Side-chain substitutions in a minibinder against a C_GCAxxG_C_C family protein

The target is a C_GCAxxG_C_C family protein, or possibly one domain of it, with this sequence: MEREKIIDDVRIKAGGCFQRGEFYCSEAVIHTLNEFLGWPYDRSIVRLAAGFPVGIGRSGCVCGAISGGVMALGIVYGRDPGNAMNSGMFQVAAELHDHIKKLYKSTCCRVITKDLVFDSPERKAHCVKITGEVAAWLADKFLDDEALKGKIHPVER

Its binding site is made mostly of loops, with a few helical residues alongside. The starting design is a helical minibinder of 63 residues: QSAEERLFRQMGLDEPGRAYVRARLAAAGITDEDSERFPREGWRLALEYREQNLGPERFYAAI

Backbone model:
């Protein structure tokens, strides 16, 4: 059962939150994965993601969905102050980055959307797909982690 | 088609918006042949104009 459905629900939730304008790309990712992990942080954690949309305050790079995804890795793999670096975190963060780059040929908003007109439905739909893909990829990674067993929760579409 | 024209089409800029971006790039000494500065600065200026022109509600609904 249900691994594909669990992952698809995460994809649809994150993409949908962004599509409906409830959250921007970075915010939708961290909000959805906070839910997926059983709300370990207050919902206001999205405030920390507010500056990343459109490539860090409209600078065009890096994609806010990726940034939100990297923040979401911190929910479970972040270190407490003074503790040693979690070397696995760098590996998974780089894998997320490279996954998106492989699929979309860049990690920069301005390049990913170069053939799409700003404020067109097509541009929004493309970024919605990326947002869902980042969330889904992370959900898949979290499902493989035995230490997170029992902490995973279905998301509400 | 120049890098500037590609940017202007991507960002859906009207003539006042094109003038807005051109004037500010000129003041900064940035031409569209500056492959290091133009992509980032042109992009930021274009979105700055779109936010002013659309107003915050419509702009943030578009991003």

The target offers nonpolar surface at Y24, V54 and F118, and charges at R58, R110, D119 and R123. The binder meets it with helices 1, 3 and 4 and its C-terminal residue. All structures and effects here come from comparing computer predictions of the complex, and none is measured. Each mutant is built on and compared with the best design so far, called the reference, which at first is the starting design.

The first mutant is L54P, at a helix 3 leucine that only grazes target F118. This variant is dropped, as it is predicted to bind far worse. The model cannot place it reliably on the target. Proline lacks a backbone amide hydrogen and restricts the chain, so a distorted helix is a likelier cause than the loss of so small a contact.

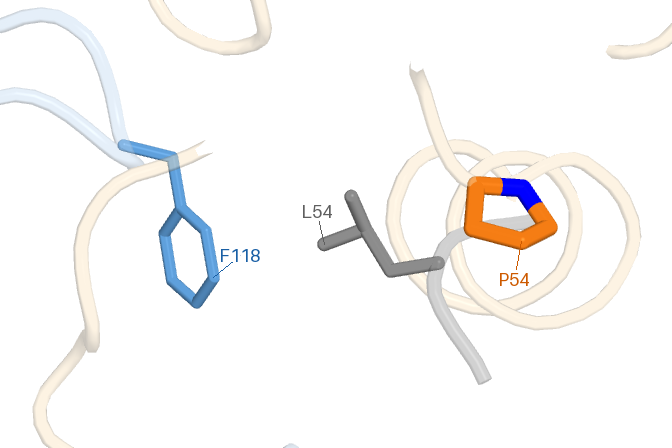
L54P beside target F118, with the old side chain gray, the new one orange and target residues blue. The close-ups each come from a single predicted structure, whose polar contacts are dashed; the text follows the consensus of the predictions, so the two can differ.

W43F changes a helix 3 tryptophan that lies against target V54, S59, G60, C109 and R110 and hydrogen bonds to the backbone of target R58. As a variant of the reference, it is predicted to be about equally effective, and it is not kept. Phenylalanine retains most of the packing, though the hydrogen bond goes, as does one from binder R40 to target S59. An aromatic ring seems to do most of the job here.

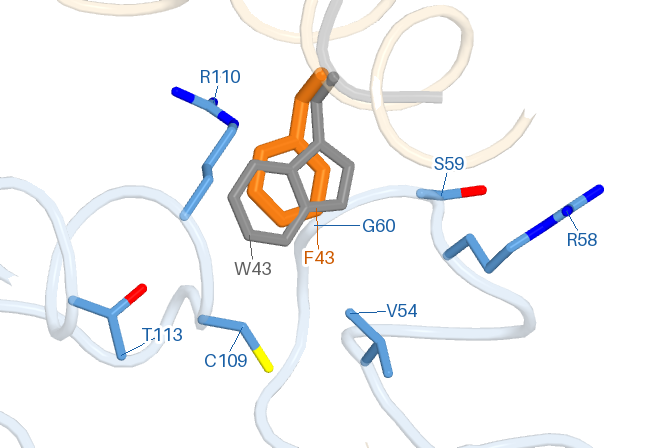
W43F with target V54, R58, S59, G60 and R110.

Q10I replaces a helix 1 glutamine that hydrogen bonds to the backbones of target R110 and T113 and to the T113 side chain. It also rests against target K114 and pairs its backbone with that of target F118. Incorporating Q10I is expected to reduce affinity. No dependable binding geometry emerges, plausibly because isoleucine cannot make the hydrogen bonds of a side-chain amide.

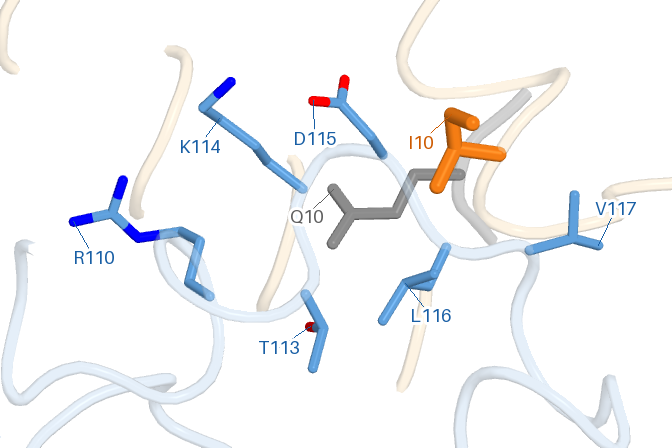
Q10I with target R110, T113 and K114.

Q10R/R40A changes the same glutamine along with the helix 3 arginine that hydrogen bonds to target S59. The model estimates that the pair diminishes binding, and leaves the docking uncertain. Arginine at position 10 may be too long, or unwelcome near the positive target R110 and K114, but either substitution could be responsible.

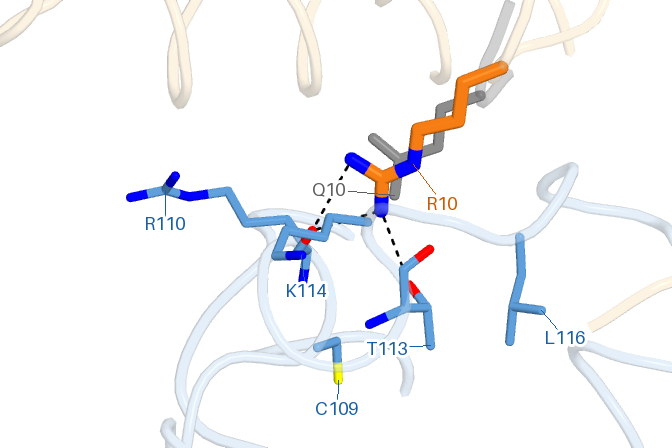
Q10R with target C109, R110, T113 and K114.

R44F/I63E alters a helix 3 arginine that brushes target R58 and S59, and the terminal isoleucine, which sits against target Y24, V54 and F118. The variant is predicted to bind worse and is dropped. There is no trustworthy complex to inspect, though pressing a carboxylate against that largely nonpolar patch would probably be costly.

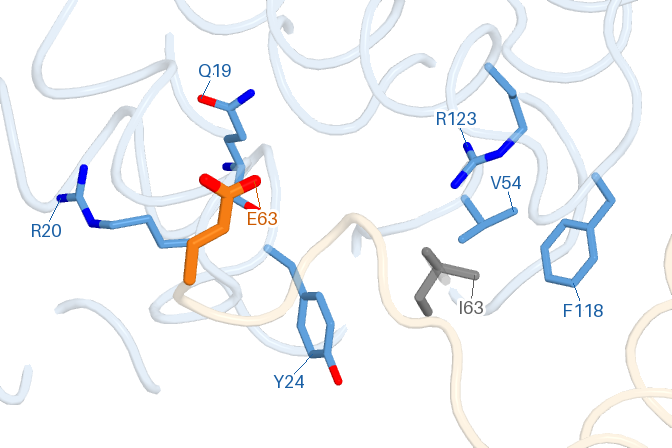
I63E laid onto the reference's pose, with target Y24, V54, F118 and R123.

Q10E/R40Y returns to the glutamine bonded to target R110 and T113 and the arginine bonded to target S59. Relative to the reference, it is a weaker binder in the prediction, with no settled placement. Glutamate has nearly glutamine's shape but cannot donate hydrogen bonds to backbone carbonyls. That could explain the loss, although the tyrosine may contribute.

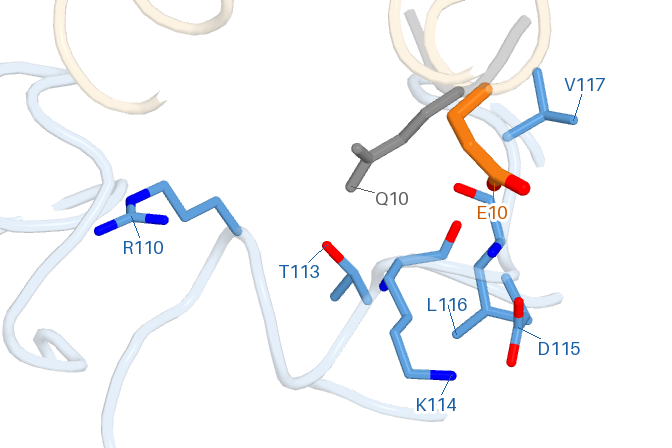
Q10E laid onto the reference's pose, with target R110, T113 and K114.

P39V/L47K changes two helix 3 residues, a proline in marginal contact with target R110 and a leucine nestled against target R58 and F118. Incorporating both is predicted to reduce affinity sharply. The model finds no convincing arrangement. Lysine is the natural suspect, since it puts a positive charge beside an arginine and a phenyl ring, but it is not tested alone.

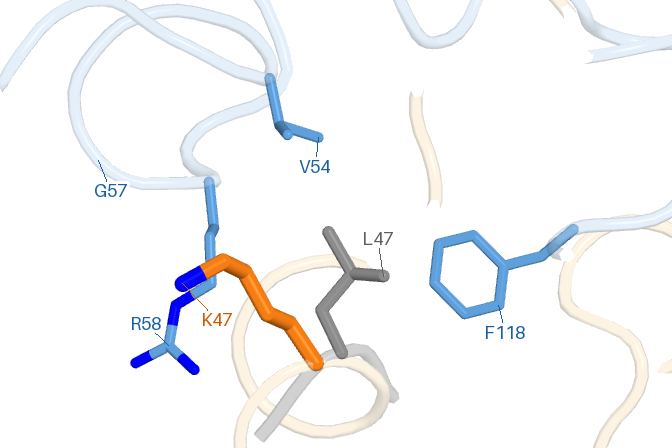
L47K laid onto the reference's pose, with target V54, G57, R58 and F118.

P39Y changes only that proline at the fringe of target R110. The model estimates essentially unchanged binding, so the reference stays. Tyrosine makes similarly faint contact, while binder R40 loses its bond to target S59 and binder A62 its contact with target D119. The position apparently has room for a ring but little use for one.

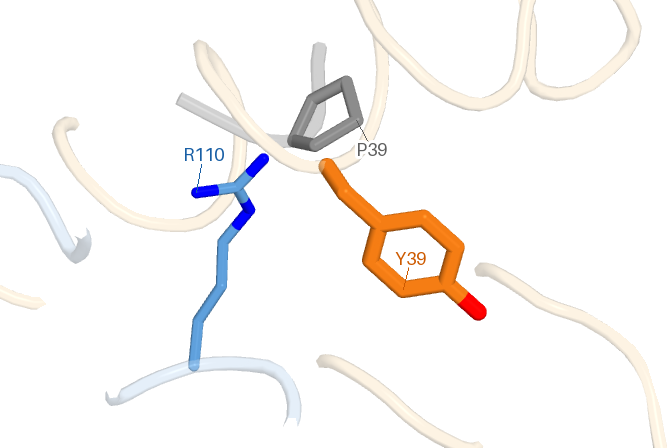
P39Y beside target R110.

G12I/I63F replaces a loop glycine that skims target V117, along with the isoleucine on target Y24, V54 and F118. This variant is dropped, with far worse predicted binding. Its contacts cannot be read reliably. Glycine allows backbone angles that isoleucine resists, so the loop after helix 1 may be strained, though this mutant cannot separate the two substitutions.

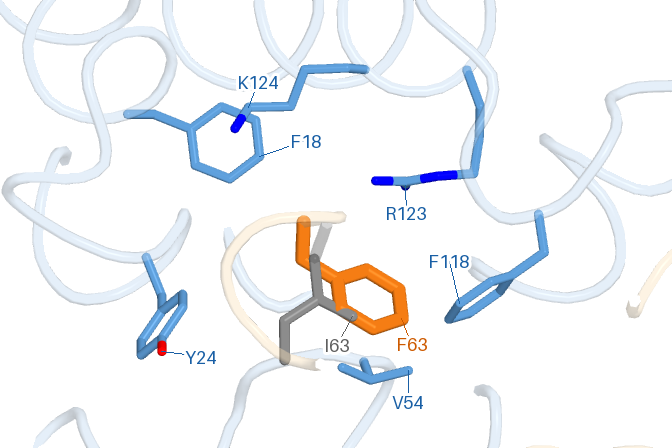
I63F with target F18, Y24, V54, F118 and R123.

L47M exchanges the leucine lying against target R58 and F118. As a variant of the reference, it is predicted to be a much stronger binder, and it becomes the new reference. Methionine touches the same two residues, while the contacts from binder R40 to target S59 and binder A62 to target D119 disappear, so the contacts do not explain the gain. Perhaps the flexible, unbranched chain fits better between the arginine's stem and the ring.

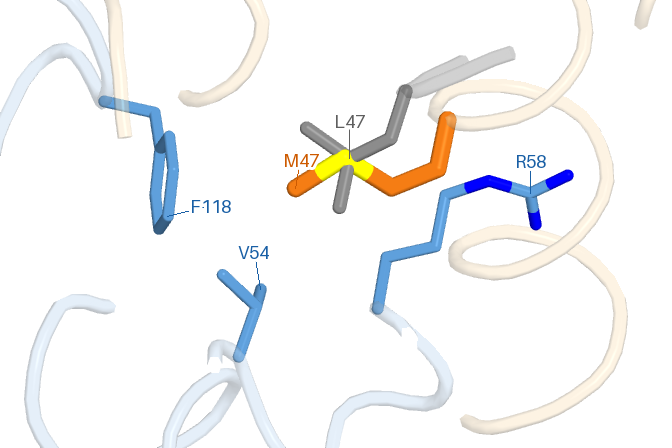
L47M with target V54, R58 and F118.

Q10F/R44A replaces the glutamine bonded to target R110 and T113 and an arginine that now only brushes target R58. Incorporating the pair is expected to cut affinity heavily, and the binder's position becomes uncertain. Phenylalanine cannot reproduce the amide's hydrogen bonding, a likely problem shared with the other replacements at position 10, although R44A may add to the loss.

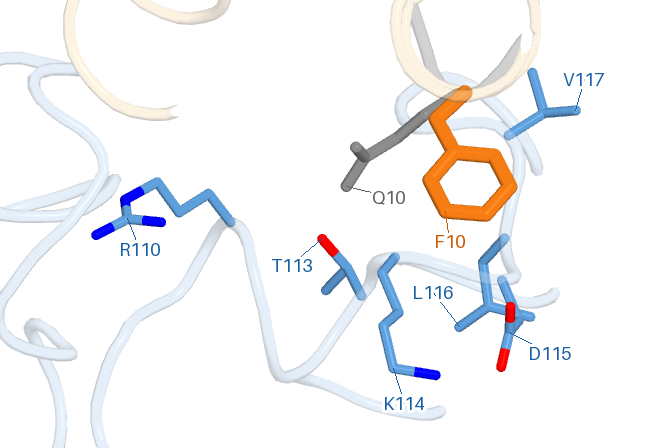
Q10F laid onto the reference's pose, with target R110, T113 and K114.

A23E/I63F changes a helix 2 alanine with no lasting target contact, and the terminal isoleucine on target Y24, V54 and F118. The model estimates that this boosts binding, so both substitutions join L47M in the reference. Binder F63 keeps those partners, reaches target R58 and hydrogen bonds through its backbone to target R123, while binder A62 regains target D119. The larger ring may cover the patch better, but binder E23, still without steady contact, could help indirectly. The result also casts suspicion on G12I in the earlier pair, although that mutant lacks M47.

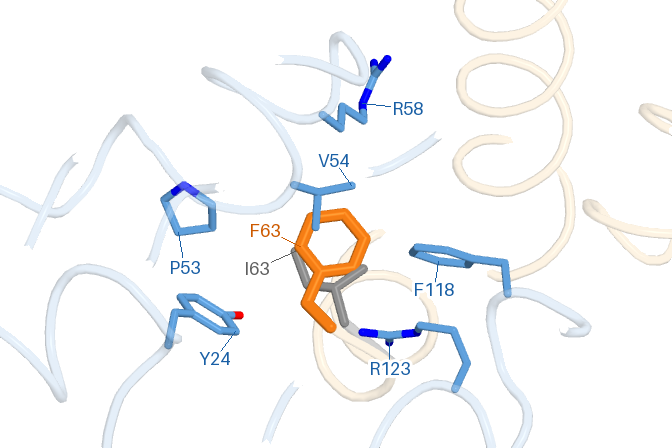
I63F with target Y24, P53, V54, R58, F118 and R123.

R50L replaces the helix 3 arginine that forms a salt bridge with target D119. The variant shows no real gain or loss in predicted binding and is not carried forward. Leucine gives up the bridge and only grazes target F118. The charge pair may be worth little, as is common when water competes for both partners.

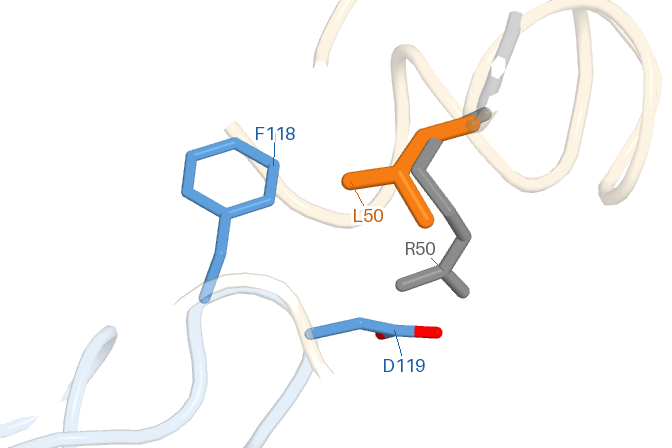
R50L with target F118 and D119.

P39L/E48D changes two helix 3 residues in light contact with the target, the proline at R110 and the glutamate at R58. Compared with the reference, it is predicted to be a stronger binder, and both substitutions are kept. Binder D48 forms a salt bridge with target R58, while L39 remains peripheral. Binder E36 now bridges to target R110, R40 leans on that same arginine and W43 gains contact with target V54, though F63 loses its bond to target R123. The shorter acid may place its charge better, and removing proline may let the helix settle differently; their shares are unknown.

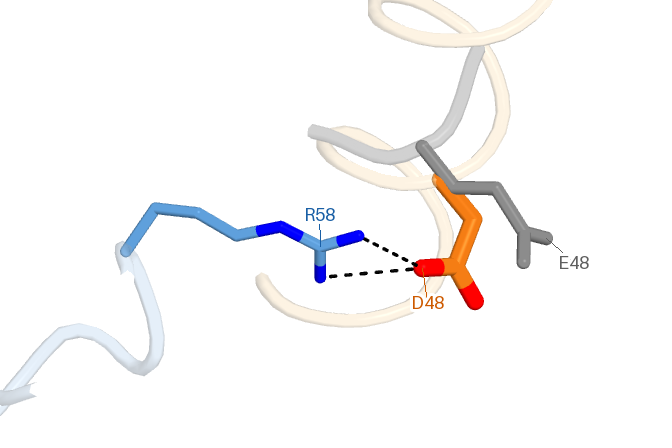
E48D beside target R58.

R50T/A62N alters the arginine bridged to target D119 and a helix 4 alanine that touches target F118 and D119, with a backbone hydrogen bond to target R123. Incorporating these is predicted to reduce affinity. Yet binder N62 adds hydrogen bonds to target D119 and R123, binder T50 and M11 meet target F118, and binder L54 and the binder's own R58 engage target D119. Meanwhile, the contacts just gained by binder E36, R40 and W43 vanish. The binder may be shifting toward target D119 at the expense of more valuable contacts around target R110 and V54.

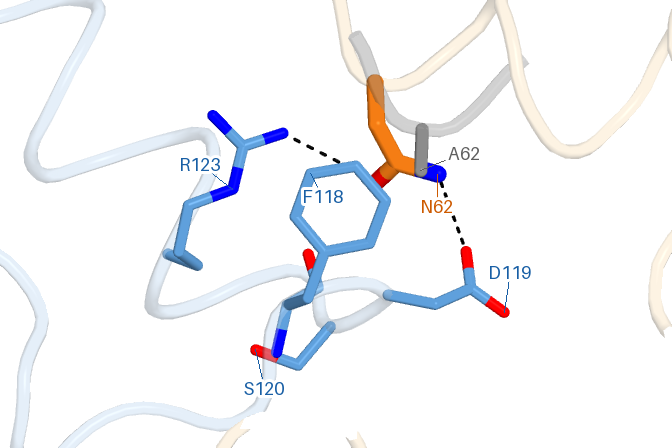
A62N with target F118, D119, S120 and R123.

M47L puts leucine back in place of the methionine against target R58 and F118. The model estimates greatly diminished binding. Leucine has the same partners, but binder R40 loses target R110 and W43 loses target F118. New contacts from binder M11 and F59 to target F118, and Y60 to target R58, evidently do not compensate. Methionine is thus favored in two backgrounds, probably for its shape.

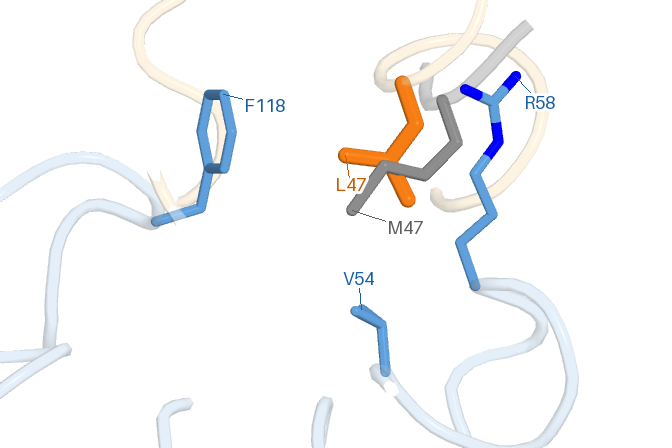
M47L with target V54, R58 and F118.

E36S/F63Y changes the helix 3 glutamate bridged to target R110 and the terminal ring on target Y24, V54, R58 and F118. The variant is predicted to bind worse and is dropped. Serine hardly reaches target R110, and tyrosine keeps the other partners but loses target R58. The missing salt bridge, the added hydroxyl or both could be the cause.

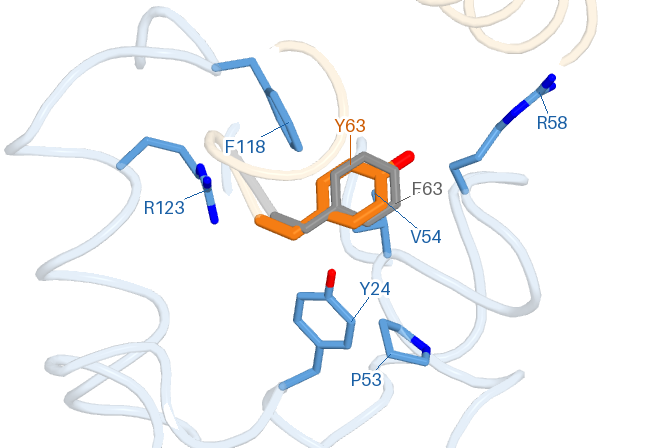
F63Y with target Y24, P53, V54, R58, F118 and R123.

The best design overall is A23E/P39L/L47M/E48D/I63F, which has a confidently modelled interface and is predicted to bind far better than the start: QSAEERLFRQMGLDEPGRAYVRERLAAAGITDEDSERFLREGWRLAMDYREQNLGPERFYAAF

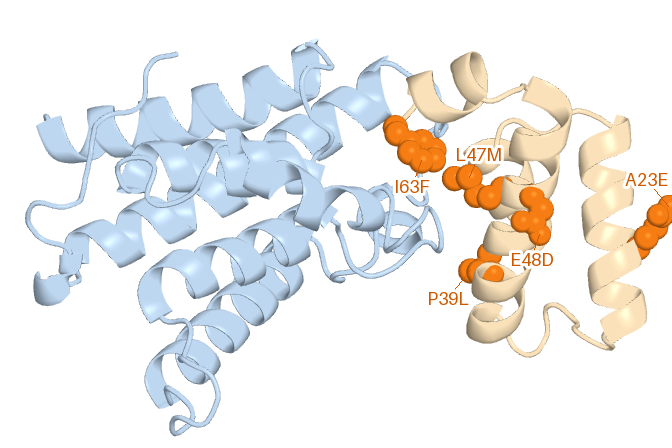
The final complex, with the target pale blue, the binder pale orange and side chains that differ from the start as orange spheres.

For this target, the predictions favor a polar anchor beside a nonpolar core. The anchor is binder Q10, whose amide bonds to target R110 and T113. In the core, the clearest preference is for methionine over leucine at binder position 47, against target R58 and F118. Position 43 accepts either tryptophan or phenylalanine, and phenylalanine at 63 appears to suit target Y24, V54 and F118. Around the core, acids at binder positions 48 and 51 pair with target R58, and one at 36 with target R110. The evidence for 36, 48 and 63 comes only from paired substitutions, and 51 is never varied. Binder positions 39 and 50 look more tolerant.

The predictions argue against replacing binder Q10 or putting proline at 54 and, less directly, against a charge at 47 or 63 or a branched residue in place of G12. They also suggest that extra hydrogen bonds around target D119 are a poor trade if they cost the contacts at target R110 and V54.